The site on this N-acetylmuramoyl-L-alanine amidase from Lysinibacillus mixes hydrophobic side chains with charges of both signs and exposed backbone. A binder must shield the greasy parts from water while giving partners to any polar groups it buries.

The target sequence: MRALSAAKYVIAHESGNPKNCGPNALENEIAYMNRNKANAFTSHWVGGGGRIQVAPVNRVQYGCGHIGNPLSYAQVEWARTNDKEQFKKDYAAYIWLLRKLAKVAGIPISLDGSGNGIRSHRWITNNLSGTTHLDPYAYLQSMGITEAQFKQDIKNGLNEKGLNNGSI

The starting 71-residue minibinder: MLDALIARFPNYELFIDDDGREAIQFDGDLMRAVARFLLDLTADPDGPDYELVAVKMPDGTERVRVYELDN

In silico complex, binder last:
Amino acid sequence: MRALSAAKYVIAHESGNPKNCGPNALENEIAYMNRNKANAFTSHWVGGGGRIQVAPVNRVQYGCGHIGNPLSYAQVEWARTNDKEQFKKDYAAYIWLLRKLAKVAGIPISLDGSGNGIRSHRWITNNLSGTTHLDPYAYLQSMGITEAQFKQDIKNGLNEKGLNNGSI
Amino acid sequence: MLDALIARFPNYELFIDDDGREAIQFDGDLMRAVARFLLDLTADPDGPDYELVAVKMPDGTERVRVYELDN
């Protein structure tokens, strides 16, 4: 695995795969990523109510293009669900994991701002180029999470239903 | 704790990588079932994390290695 140029970012992804959203979605995504590692891979997956690491952190991954990849400590993918109750669990895991990875790496826990931080794939597309994906925002919106809410949840953590209850 | 993992999937091998890290290794056909089991374990945010690594062997077969990570 190649060394990073710098550990500036934790990247927030989702799979972009609306056809893979059933009860086995995460296993399916991991199996596909394993068959396709030469082209695309990330360090972490969220889905099915849990989380799993599938490649080393603090090494170059293939998730957000040739400019963002060597600047990214970790990249977190999300296997979609269309079930609203499963979404609540998976969103909580997603927020928790993104915030934990940033904290461990000494990266500011803030979404899509200046300097170092947690960055959506869309932010990398728009600010660094080298990639064209716009995740995770359209999926989040389709499940009732606005961009403003996602930014707030990254900053504050999920204490209760996107409100402050201290759980993460 | 990898004890639960080997109890559920008893056809395993102990593996030590080049860095001296201990892993439980399975046949590649078990990757989906092992991943599902690890996801169930990590539904509790207070438990350990896991790394699941797929490895292609020189003969073209696949193996899956599971490491328990420090919290």

All structures and outcomes here are computed, and none is measured. The binder lays its second helix against the target and pairs its third strand with the backbone of target Q53. Each round mutates the binder, starting from the baseline, the best design so far.

What happens with E51K and E62K? Binder E51, in the third strand, rests against target Q53, and E62, in the fourth, hydrogen-bonds to target N34. The variant underperforms in silico, so the baseline stands. No reliable bound structure emerges, leaving it unclear which charge reversal matters.

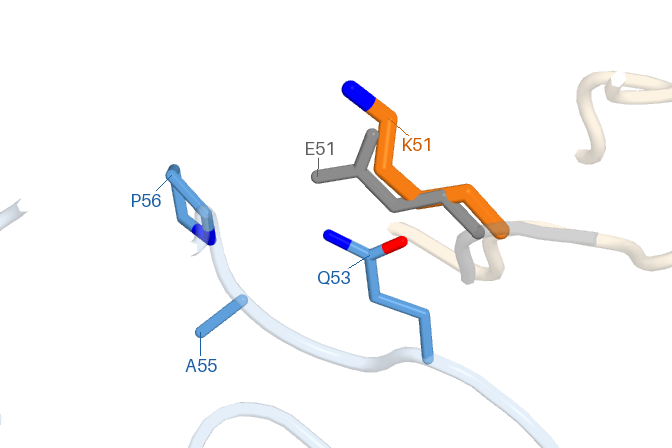
E51K near target Q53, A55 and P56, with the old side chain gray, the new one orange and target residues blue. The close-ups each come from a single predicted structure, whose polar contacts are dashed; a bond that most other predictions lack is treated as absent in the text.

How does A35V fare, where the second helix's alanine only grazes target E27, I30 and I52? It is expected to be a stronger binder and becomes the baseline. Valine packs against target E27 and I30, probably filling space that a methyl group leaves open. The gain comes despite a lost hydrogen bond from binder P45's backbone to target R51.

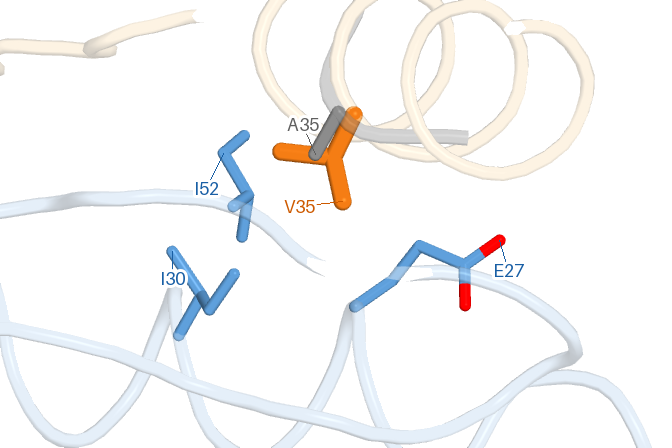
A35V beside target E27, I30 and I52.

What about R32P with L39A, in the same helix? Binder R32 touches target E27 and N28, hydrogen-bonding to the latter, while L39 lies against target L26, G50 and R51. The pair greatly outperforms the baseline in silico and is carried forward. Proline retains the contact with target E27, and alanine meets target G48. Binder M31 now reaches target I30, and binder V35 reaches target L26. Smaller side chains may let the helix settle closer, though neither mutation is tested alone.

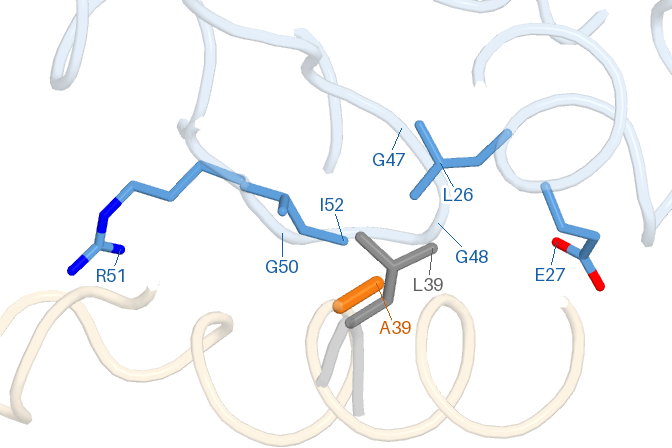
L39A among target L26, G48, G50 and R51.

Suppose P32R and A39L restore those residues, and A54V joins them in the third strand? Binder P32, A39 and A54 touch target E27, G48 and N34, respectively. The combination is expected to hurt and is dropped. Arginine and leucine recover their former contacts and valine stays on target N34, but binder V35 loses target L26 and I52. This fits the idea that bulk at 32 or 39 holds the helix away, although A54V may contribute.

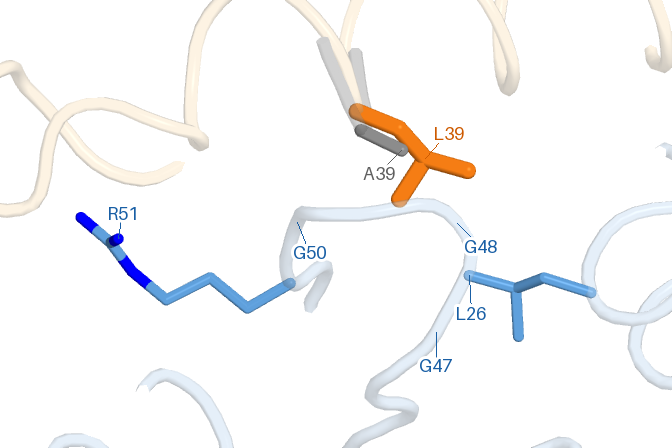
A39L beside target L26, G48, G50 and R51.

What does M31H do, replacing a second-helix methionine that lies on target I30 and A31? The variant is expected to be a weaker binder, and the baseline stays. Histidine makes no lasting contact. Binder L30 takes over those two target residues, while binder V35 loses target I30 and I52. A rigid, polar ring probably suits this hydrophobic patch less than a flexible methionine.

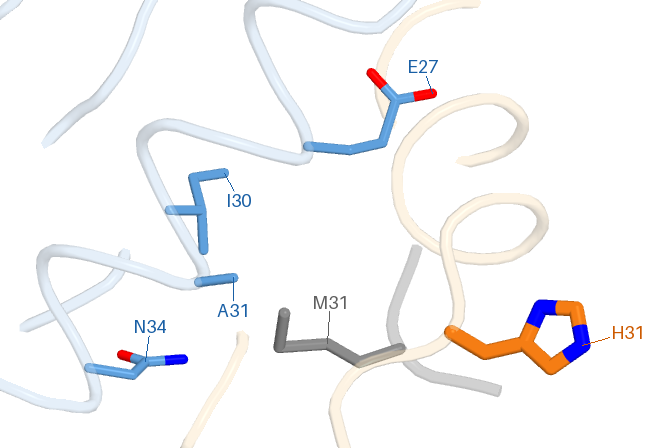
M31H near target I30, A31 and N34.

How do L38Y and L52Y compare with the baseline? Binder L38, in the second helix, packs against target I52, and binder L52 pairs its backbone with target Q53. The variant underperforms badly in silico and is set aside. No trustworthy pose is found. Large aromatic rings may crowd the space between helix, strand and target, but either could be responsible.

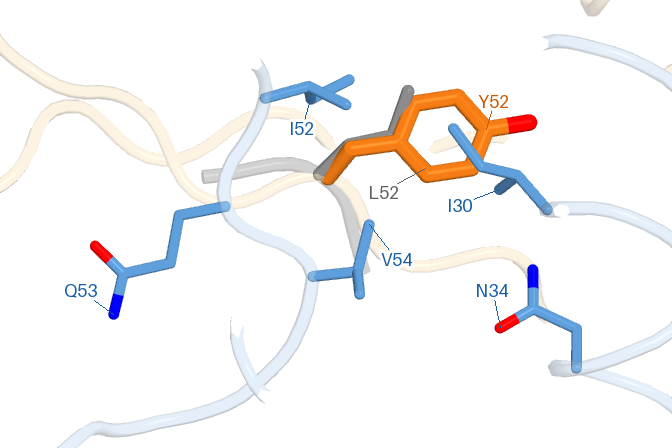
L52Y near target I30, N34, I52 and Q53.

What follows from V35I, D44E and L52K? Binder V35 sits among target L26, E27, I30 and I52, the loop residue D44 brushes target R51, and binder L52 pairs with target Q53. This is expected to be a much weaker binder and is not kept. Without a credible pose, the cause is uncertain. Isoleucine might overfill valine's space, or lysine might bring charge into hydrophobic surroundings.

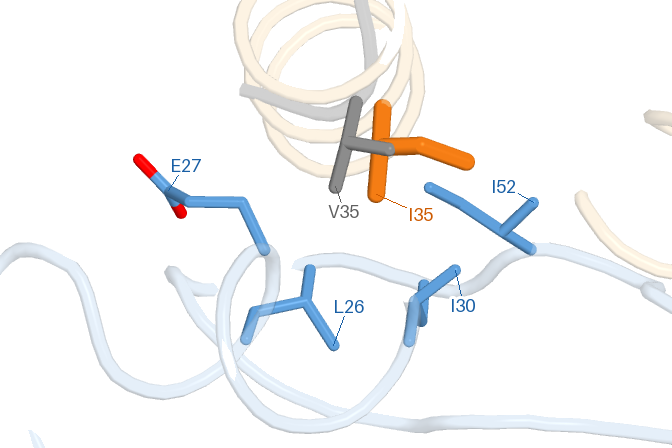
V35I, laid onto the baseline's pose, among target L26, E27, I30 and I52.

And M31L with D49I? Binder M31 covers target I30 and A31, while D49, in the loop before the third strand, forms salt bridges with target R51 and K100. The pair is expected to hurt considerably, leaving the baseline in place. Leucine touches only target A31, and isoleucine trades the salt bridges for packing on target W96. Binder V35, A39 and T42 also lose contacts. Lost charge pairing is a plausible cause, though leucine may share the blame.

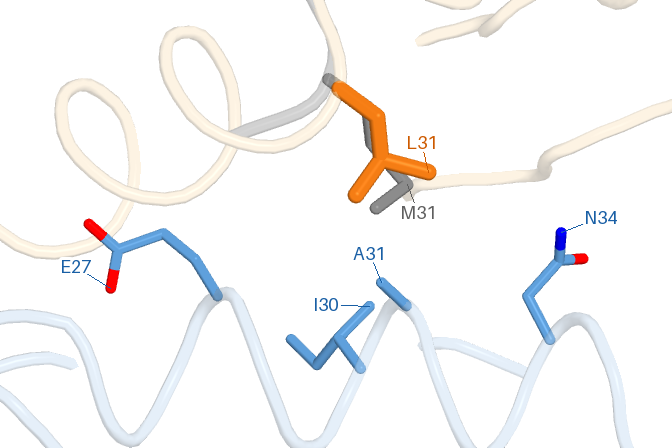
M31L near target E27, I30, A31 and N34.

What comes of D40E and P45A? Binder D40, in the second helix, hardly reaches target G48, and the loop's P45 leans on target W96. The variant performs about the same in silico, so the baseline is retained. Glutamate finds no steady partner, while alanine keeps target W96 and adds a backbone hydrogen bond to target R51. Both positions appear to have some latitude.

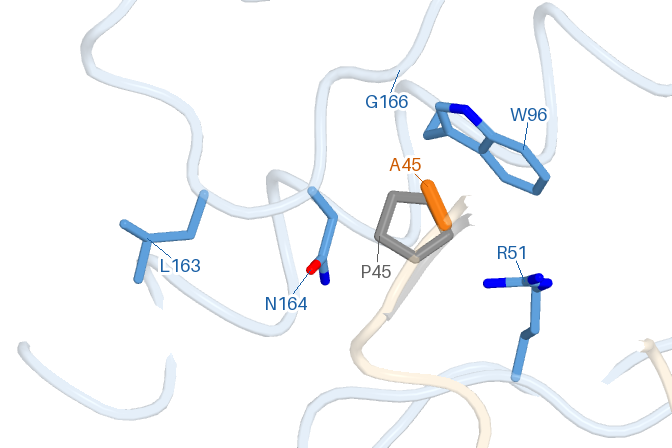
P45A beside target R51 and W96.

Where do R36K, G47A and A54P lead? Binder R36, in the second helix, hydrogen-bonds to target N24 and both packs and forms a salt bridge with target E27. The binder's loop residue G47 skims target R51, and its A54 touches target N34. The trio is expected to help and becomes the baseline. Lysine keeps arginine's contacts and adds a hydrogen bond to target P23's backbone. Alanine's backbone bonds to target R51, and proline stays on target N34, though binder M31 loses target I30. Alanine and proline may stiffen the binder usefully, but no single mutation can be credited.

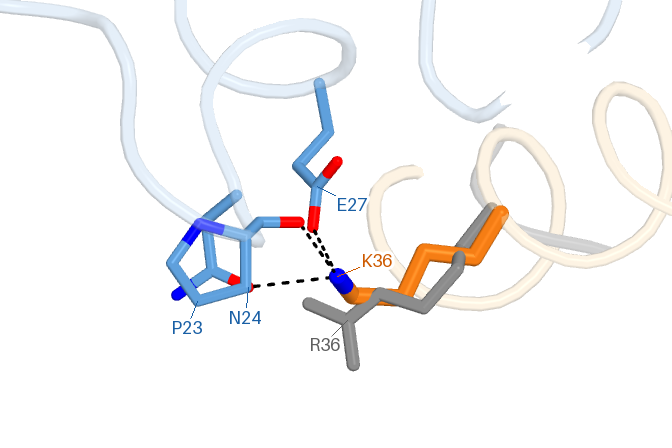
R36K beside target P23, N24 and E27.

How does D49L do alongside L69F? Binder D49 bridges target R51 and K100, and L69, near the binder's end, touches target Q53. The variant underperforms in silico and is discarded. Leucine packs on target R51 and L97, phenylalanine remains on target Q53, and the loop's backbone bonds to target R51 shift. As with D49I, hydrophobic contact seems a poor exchange for salt bridges, although neither substitution is isolated.

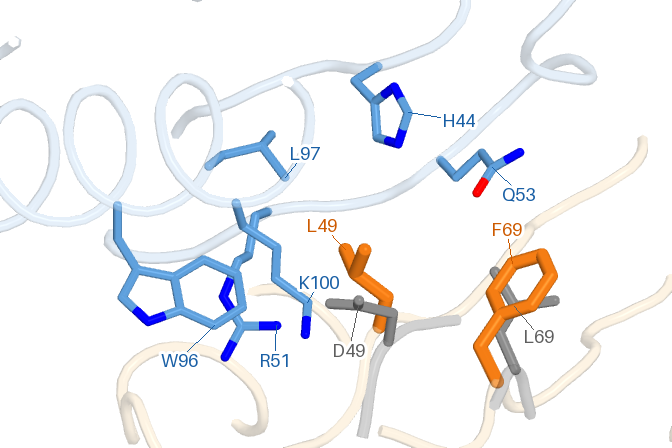
D49L and L69F with target R51, Q53, L97 and K100.

What is the effect of M31K, V35L and A47R? Binder M31 touches target A31, binder V35 nestles among target L26, E27, I30 and I52, and binder A47's backbone bonds to target R51. A far weaker binder is expected, so the baseline holds. Lysine leaves target A31 and just grazes target N34, leucine misses target L26, and arginine keeps the backbone bond. Poorer hydrophobic fit may be responsible, as may added positive charge near target R51.

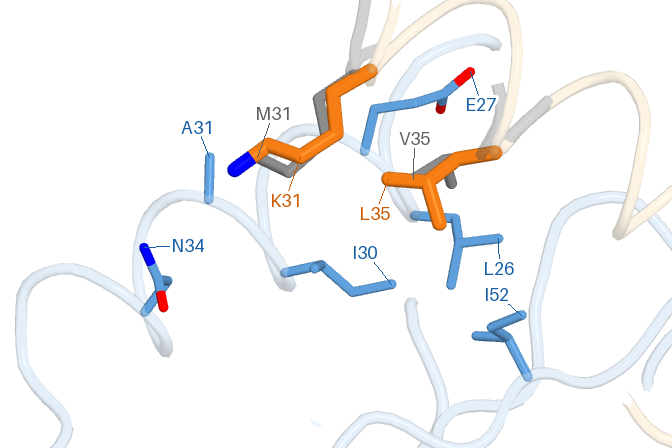
V35L and M31K with target L26, E27, I30, A31, N34 and I52.

What if K36R is paired with D40M? Binder K36 engages target P23, N24 and E27, while binder D40 scarcely meets target G48. Little change in binding is expected, and neither mutation is adopted. Arginine drops the hydrogen bonds to target P23 and N24 but keeps its packing and salt bridge with target E27. Methionine finds no stable contact. Those hydrogen bonds therefore seem dispensable.

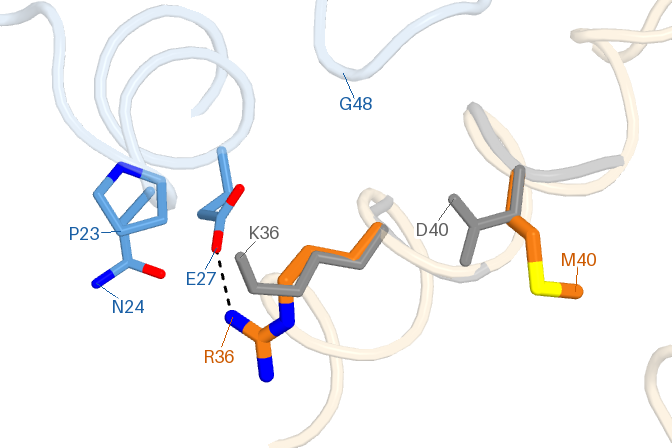
K36R and D40M near target P23, N24, E27 and G48.

How about E51M alone, where the binder's glutamate rests on target Q53? It ties with the baseline in silico and is not taken up. Methionine keeps that contact and extends to target A55. The negative charge appears unnecessary here, and the extra packing brings no evident benefit.

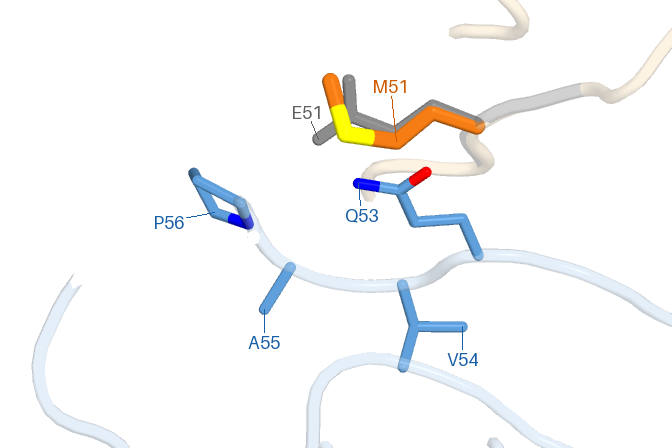
E51M beside target Q53, V54, A55 and P56.

What do D3E, K36R and E51M do together? Binder D3, in the first helix, has no steady target contact, binder K36 engages target P23, N24 and E27, and binder E51 touches target Q53. Binding is expected to stay about level, and the baseline remains. Glutamate makes no lasting contact, methionine spreads over target Q53, V54 and A55, and arginine holds target N24 and the E27 salt bridge. Either basic residue seems to serve at 36, suggesting that the earlier trio's gain owes more to G47A or A54P.

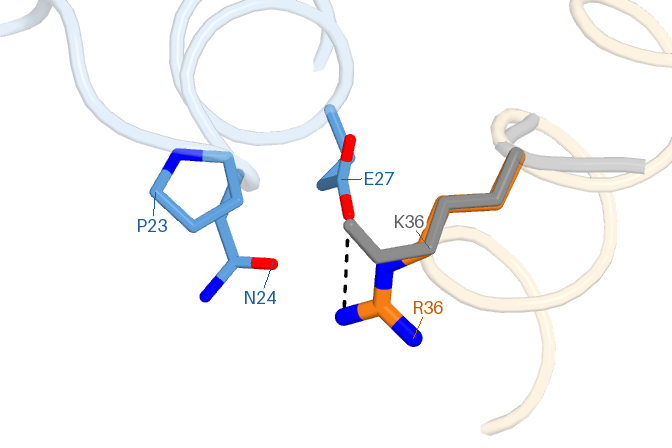
K36R near target P23, N24 and E27.

What results from K36M, A39E and N71Q? Binder K36 pairs with target E27 and bonds to target P23 and N24, binder A39 sits against target G48, and the binder's terminal N71 brushes target K100. These mutations are expected to hurt severely and are not kept. No dependable pose appears. Methionine cannot form the salt bridge, and glutamate may force bulk and charge into a tight spot, but their effects cannot be separated.

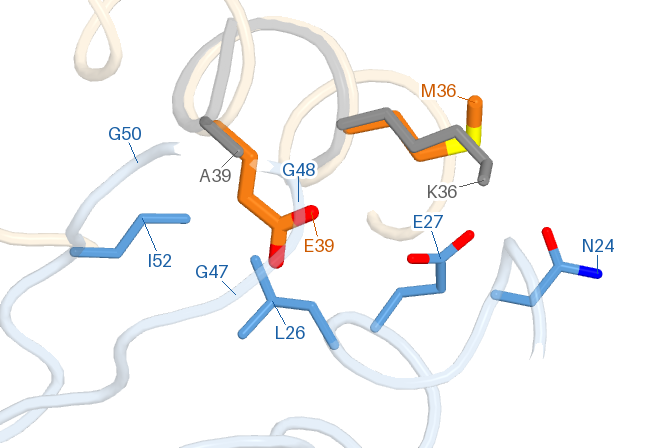
A39E and K36M, laid onto the baseline's pose, near target N24, L26, E27 and G48.

The best design overall carries R32P, A35V, R36K, L39A, G47A and A54P. It far outperforms the start in silico, and its interface is predicted with confidence.

Its sequence: MLDALIARFPNYELFIDDDGREAIQFDGDLMPAVVKFLADLTADPDAPDYELVPVKMPDGTERVRVYELDN

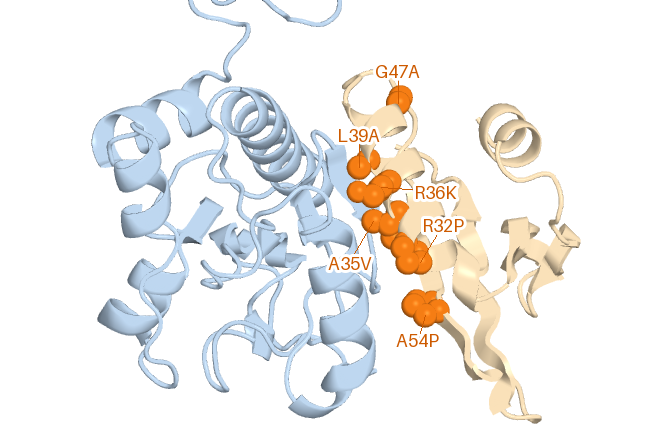
The whole final complex, with the target pale blue, the binder pale orange and side chains that differ from the start as orange spheres.

The predictions favor a closely seated helix, with binder V35 among target L26, E27, I30 and I52, binder M31 on target A31, and binder L38 on target I52. They favor compact residues at binder 32 and 39, taken together. Around this core, they prefer lysine or arginine at binder 36 for target E27, and aspartate at binder 49 for target R51 and K100. Binder T42 and A47 hydrogen-bond to target R51, binder Y50 and L52 pair with the backbone of target Q53, and binder P54 rests on target N34.

Binder positions 3, 40 and 45 appear tolerant, and 51 accepts methionine. The clearest thing to avoid is histidine at binder 31. On evidence from combined mutations, the predictions also disfavor other replacements for binder M31, residues larger than valine at 35, bulk at 38 or 39, tyrosine or lysine at 52, lysines at 51 and 62 together, and hydrophobic substitutes for the charges at 36 and 49.